The target is a DUF6455 domain-containing protein from Rhodobacterales.

Target sequence: MFGFKKMDEHADLVGRMADALGVDLIEEMQAGRLAPQELRATVVRCVGCGGAEDCAHFLSAHPDGADHTPAYCRNKDLLETLRGA

Starting nanobody, numbered sequentially along its chain: QVQLVESGGSLVQPGGSLRLSCAASGRTFEILVMGWFRQAPGKEREFVAAINLILEIANYADSAKGRFTLSRDNTKNTVYLQMNSLKPDDTAVYYCAASKRLGISRDPDGWDYWGQGTQVTVSS

Computed backbone of the complex, before any changes:
Amino acid sequence: MFGFKKMDEHADLVGRMADALGVDLIEEMQAGRLAPQELRATVVRCVGCGGAEDCAHFLSAHPDGADHTPAYCRNKDLLETLRGA
Amino acid sequence: QVQLVESGGSLVQPGGSLRLSCAASGRTFEILVMGWFRQAPGKEREFVAAINLILEIANYADSAKGRFTLSRDNTKNTVYLQMNSLKPDDTAVYYCAASKRLGISRDPDGWDYWGQGTQVTVSS
């Protein structure tokens, strides 16, 4: 079982990455394009990634947004699909 | 928007218990995290506890661990803070807060919606 602090940290990273791509997670759930259980799985995948520091640096370097996640992001396919790419 | 309404604040003796409630209304689908802050006279508002509604996990300040329990009513947009073993140092206005962000912040600036607060007084 992952610790609550690690889950919270990665939940924050997932939310920030979605924001950077211009993906509104709340709207995607309202529209039925993202189930809450899928969002939970997204956070779990992020915890398992081990790239949190690299992810945080990427986000800091892209304050105005990004077209793509970093190549190592385990949630790349999901997030870029929601973006409508 | 979202409105948050706290209730349950009261005067209690040291060692007593209280349960605070926070009911959310309006566009509640926007809320991903709910929690509680408190502010004692002359002090800054401080984090007490919060629950991530997507992950269904709670996070507690050190001062709350072992004494306070957060829970929610899944059929209502309501969270509860059960406070046991209350001490005079717990005297404060308790504020319900909610966030559209997926992560829990301990910084008040990281929260989008606030209630009016409910007074808890622990006095002998």

All structures and outcomes described here are computed predictions, and none has been checked by experiment.

The first mutant combines I54W in CDR2 with L102V in CDR3. The binder's I54 rests against target M29 and L39 and makes a backbone hydrogen bond to R40, while L102 touches target A11, V14 and L39. If tested, this mutant should come out far behind the starting design. It has no reliable modelled pose. Tryptophan may be too bulky or valine too short, but their effects cannot be separated here.

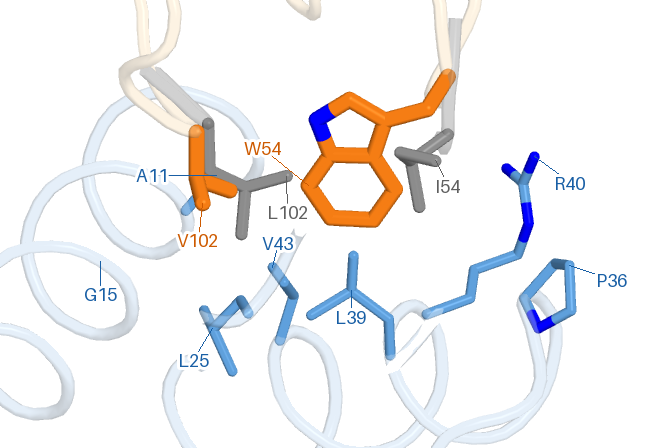
I54W and L102V, with old side chains in gray, new ones in orange, and target residues including A11, L39 and R40 in blue. Here and below, any dashes link polar atoms that lie close in one sampled model; the description keeps to bonds found in a majority of the models.

The next mutant pairs K100R with D112N in CDR3. K100 only grazes target I26, and D112 has no lasting contact with the target. The prediction is better binding than the starting design. R100 now packs against I26, and target D8 gains a backbone hydrogen bond with binder I104 while losing its bond to binder N59. Arginine's broader side chain may cover I26 more fully, although an indirect effect of N112 is possible. Both mutations are carried forward.

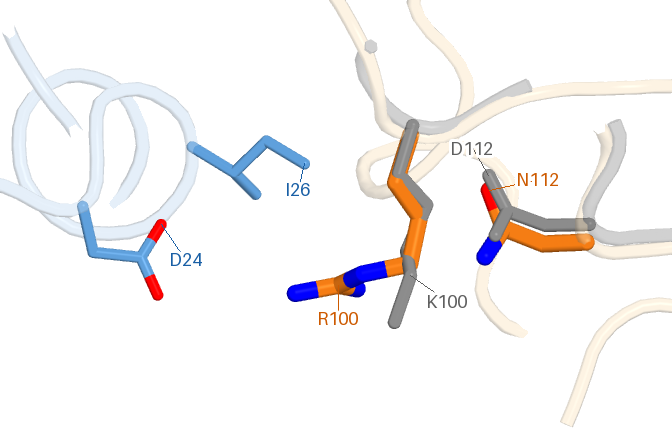
K100R and D112N, with target D24 and I26.

L55R replaces a CDR2 leucine that lies against target M7, R40 and V43. This variant is expected to be far less able to bind than the best design so far. No dependable complex emerges, plausibly because a positive charge now faces two nonpolar side chains and the target's own R40.

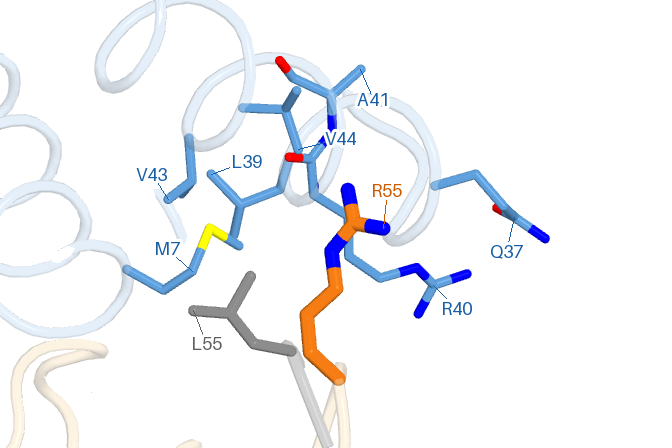
L55R laid onto the earlier design's pose, near target M7, R40 and V43.

L102V alone shortens the side chain that meets target A11, V14 and L39. The predicted change in binding is a decrease. Valine keeps A11 and L39 but loses V14, and binder I54 loses target M29, although binder N59 regains its bond to target D8. A short, beta-branched residue probably fills this nonpolar patch less well, so leucine stays.

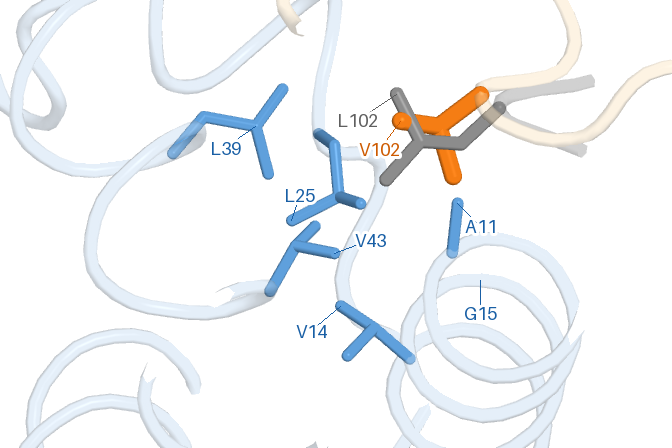
L102V among target A11, V14 and L39.

E30M and L55Q come together. E30 in CDR1 brushes target I26, and L55 contacts target M7, R40 and V43. In a test, the pair should fall far behind the best design so far. The binder cannot be placed with confidence. Glutamine is uncharged, so polarity alone may be unwelcome at position 55, though E30M could share the blame.

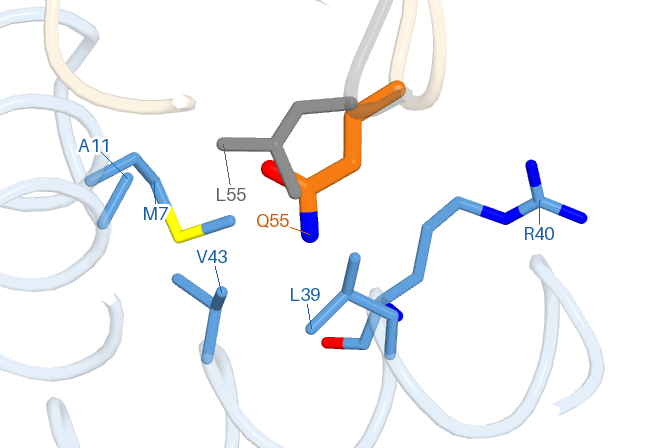
L55Q laid onto the earlier design's pose, near target M7, R40 and V43.

I104F alters a CDR3 residue that lies against target D8 and makes a backbone hydrogen bond to it. The computed verdict is no real difference. Phenylalanine still touches D8 but lacks the bond. Elsewhere, binder N59 bonds to D8 and binder I54 packs against target R40, which may offset the loss. The mutation is not kept.

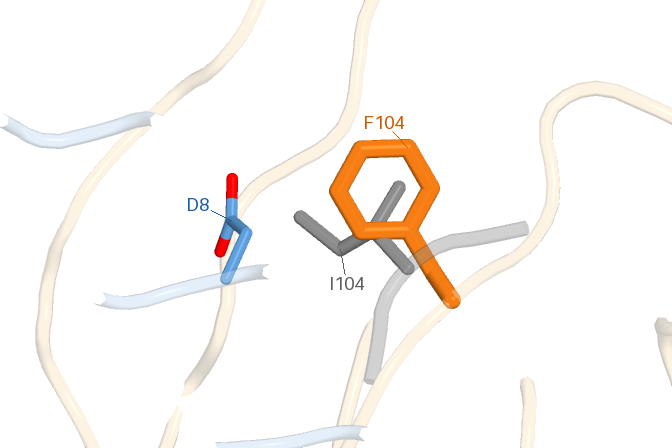
I104F beside target D8.

I57K puts a charge on a CDR2 position that touches target F4 and M7. The variant is predicted to bind about as well as the best design so far, and is not adopted. Lysine keeps both contacts, and binder I54 adds packing against target R40. The lysine's hydrocarbon stem probably stands in for isoleucine while its charged tip stays in water.

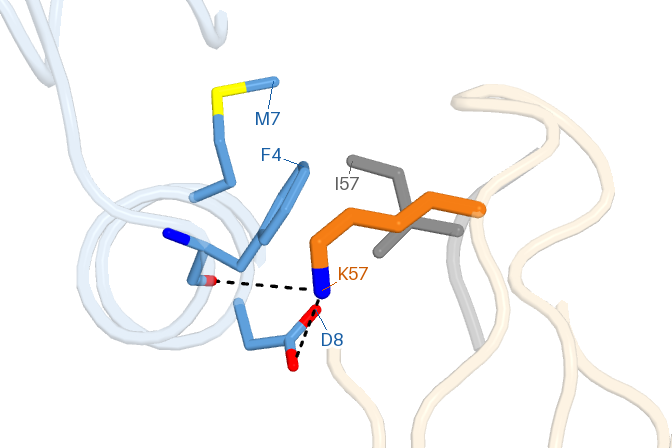
I57K with target F4, M7 and D8.

I57F places an aromatic ring at the same position, where isoleucine meets target F4 and M7. The modelled change in binding is essentially none. The ring keeps those neighbors and also reaches target D8, so an added contact need not bring an advantage. I57 remains.

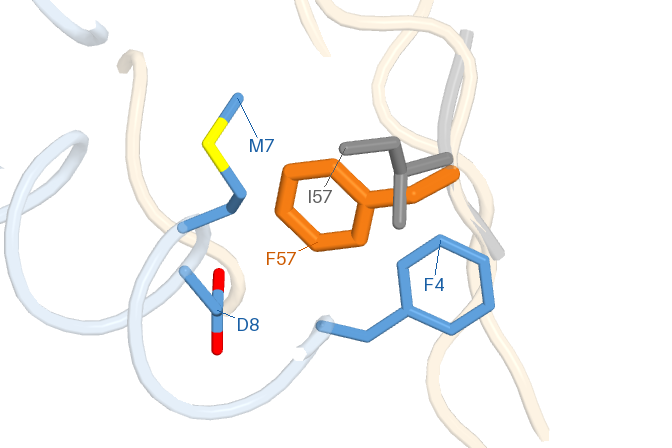
I57F with target F4, M7 and D8.

I54R and R100P change two loops at once. I54 contacts target M29, L39 and R40, and R100 covers target I26. If tested, this mutant should trail the best design so far by a wide margin. Its placement on the target is uncertain. Arginine may bring an unwelcome charge near target R40, and proline may distort CDR3 or give up I26. Either could account for the result.

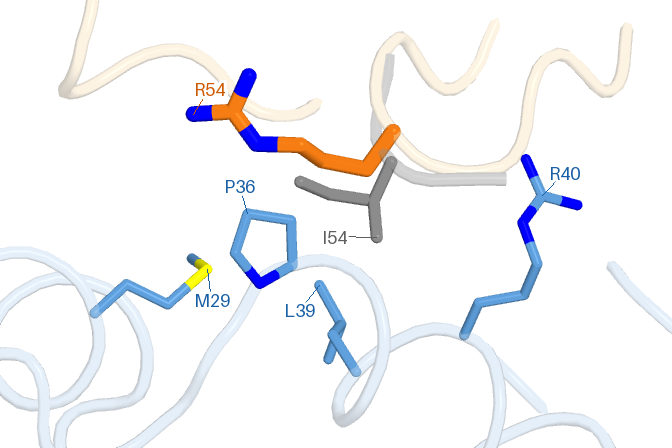
I54R with target M29, P36, L39 and R40.

I104Y replaces the isoleucine that packs and bonds with target D8. The prediction is no appreciable difference, and isoleucine is retained. Tyrosine also packs against D8 and hydrogen bonds to it, while binder N59 bonds to D8 and binder I54 packs against target R40. Position 104 seems to accept several large side chains about equally.

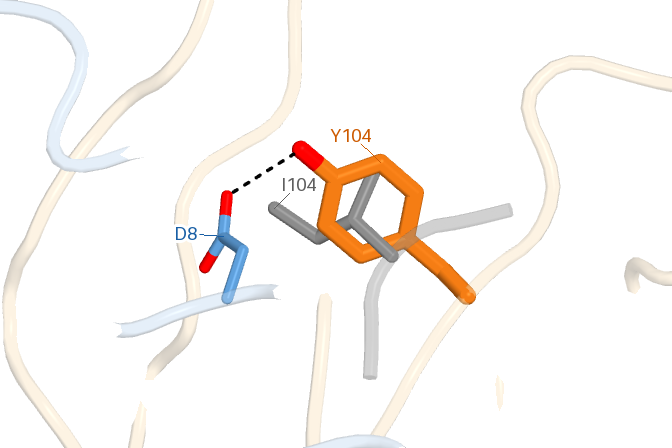
I104Y beside target D8.

L102M substitutes a flexible side chain for the leucine on target A11, V14 and L39. This is expected to leave the binder about as able to bind as before, so it is not carried forward. Methionine holds A11 and L39 and trades V14 for G15. Since valine also loses V14 but fares worse, sufficient nonpolar reach probably matters more than that particular contact.

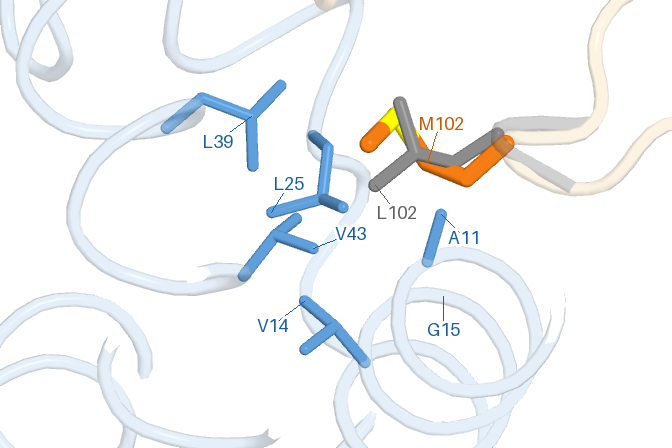
L102M among target A11, V14, G15 and L39.

L32Y is combined with L55E. L32 in CDR1 leans on target I26, and L55 sits among target M7, R40 and V43. The predicted change in binding is a large decrease. No trustworthy pose results. Although glutamate could in principle pair with R40, burying its charge beside M7 and V43 is likely costly. The tyrosine's share is unknown.

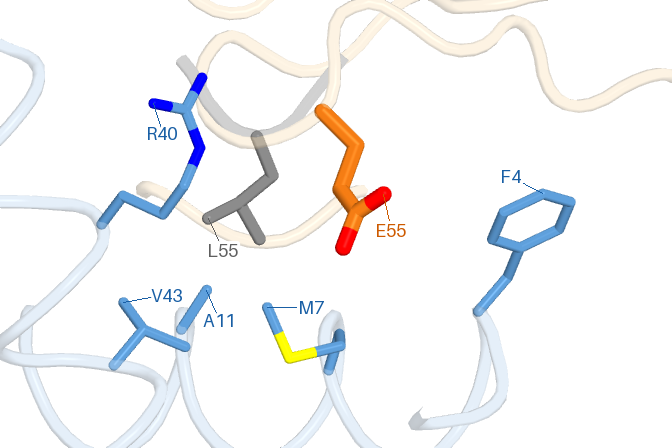
L55E near target M7, R40 and V43.

E30I and L55F both introduce nonpolar residues, one where E30 skims target I26 and one where L55 meets target M7, R40 and V43. Put to the test, the mutant should finish far behind the best design so far. Yet I30 packs against I26, and F55 keeps all of leucine's partners, so the contacts do not explain the loss. The ring may fit poorly, but neither mutation is examined alone.

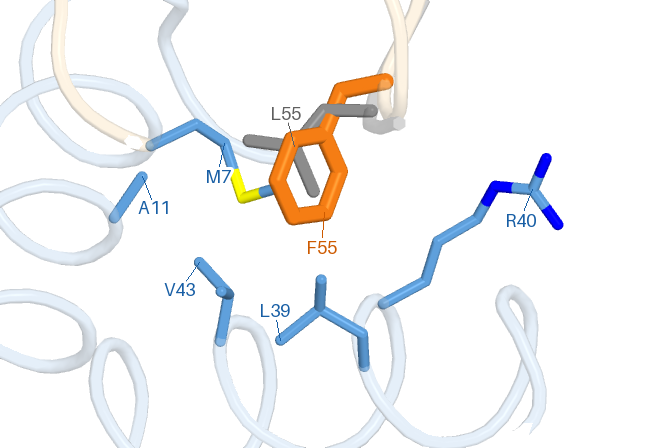
L55F near target M7, R40 and V43.

G103P replaces a CDR3 glycine that makes only glancing contact with target D8, A11 and D12. The computed verdict is better binding. Proline packs against D12, and other contacts shift. Binder E56 forms a salt bridge with target R40, binder I54 packs against that same arginine, and binder I104 reaches target F4, while binder L102 loses target V14. Proline restricts the backbone and may hold the loop in a shape that seats the whole interface better. G103P joins K100R and D112N in the best design so far.

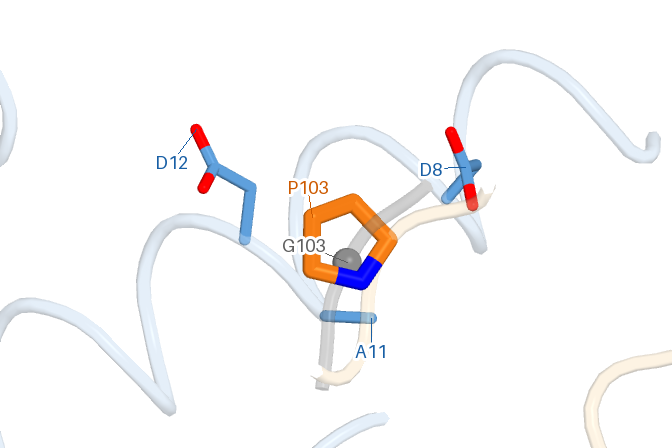
G103P with target D8, A11 and D12.

E56G removes the CDR2 side chain that makes the salt bridge with target R40. The variant is predicted to be much less able to bind. No convincing complex is found. Losing the charge pair is a likely cause, and glycine may also loosen the loop that presents binder I54 and L55.

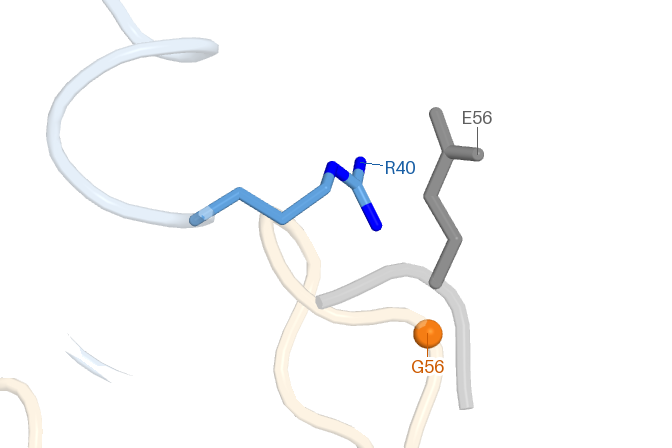
E56G beside target R40.

R100I and L102Y alter the arginine on target I26 and the leucine on target A11 and L39. The expected change in binding is a steep decrease. The pose is too uncertain to assign contacts. Tyrosine may be too large or polar for the leucine's site, and isoleucine may lack arginine's reach, but the two remain confounded.

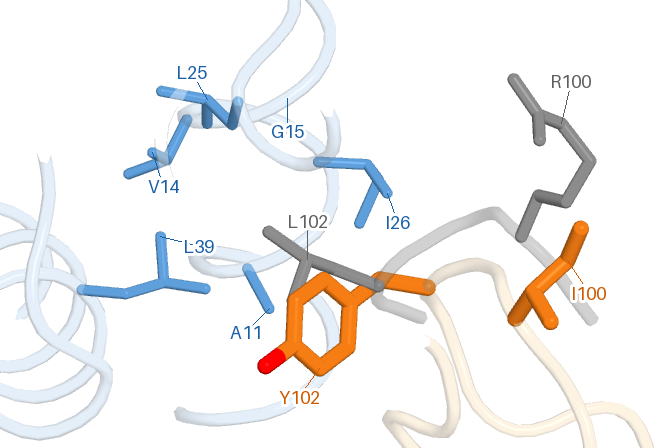
R100I and L102Y, with target A11, I26 and L39.

P103A is paired with I104Y. P103 rests on target D12, while I104 touches target F4 and makes a backbone hydrogen bond to D8. If tested, the pair should come out behind the best design so far. Alanine still touches D12, but tyrosine only packs against D8, without the bond or the F4 contact. Binder N59 also leaves F4 and bonds to D8, and binder L102 regains target V14. Because I104Y is neutral next to glycine, the loss of proline's rigidity is a reasonable suspect, though tyrosine may behave differently in this altered loop.

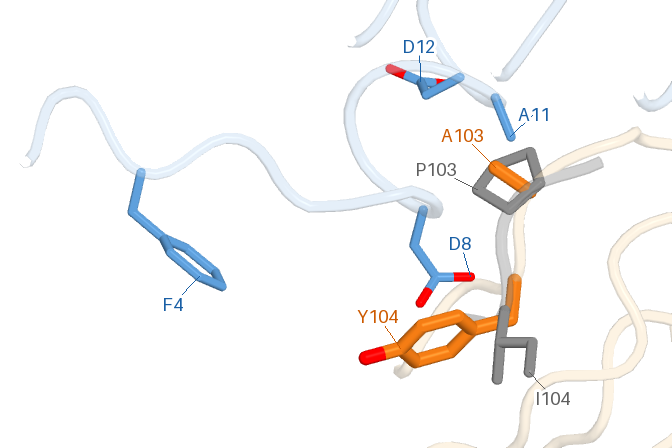
P103A and I104Y, with target F4, D8, A11 and D12.

The best design overall carries K100R, G103P and D112N. It has a confidently modelled interface and is predicted to bind far better than the starting nanobody.

Final sequence: QVQLVESGGSLVQPGGSLRLSCAASGRTFEILVMGWFRQAPGKEREFVAAINLILEIANYADSAKGRFTLSRDNTKNTVYLQMNSLKPDDTAVYYCAASRRLPISRDPDGWNYWGQGTQVTVSS

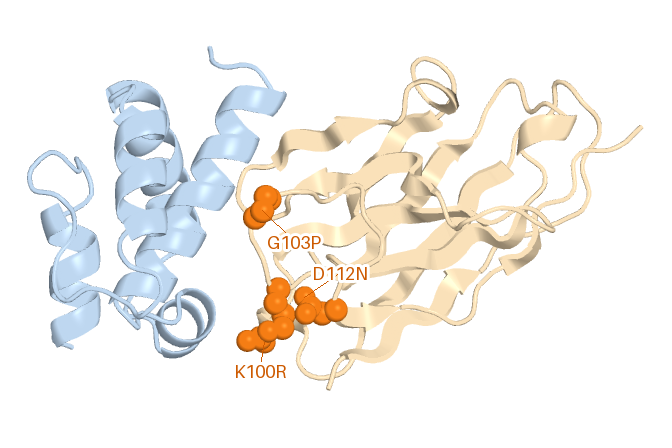
The whole final complex, with the target in pale blue, the binder in pale orange, and side chains that differ from the start as orange spheres.

Against this helical surface, the predictions favor a core of medium-sized nonpolar side chains: binder I54 on target M29, L39 and R40, binder L55 on target M7, R40 and V43, and leucine or methionine at 102 on target A11 and L39. Around that core, they favor glutamate at 56 to pair with target R40 and proline at 103 against target D12. Binder F29, L32 and R100 cover target I26, with the arginine's benefit seen only together with D112N. Positions 57 and 104 appear more tolerant, at least before proline is introduced, accepting lysine or phenylalanine at 57 and phenylalanine or tyrosine at 104 without gain.

The predictions disfavor arginine at 55, valine at 102 and glycine at 56. Paired mutations also argue, less directly, against polar, acidic or aromatic residues at 55, tryptophan or arginine at 54, proline or isoleucine at 100, and tyrosine at 102.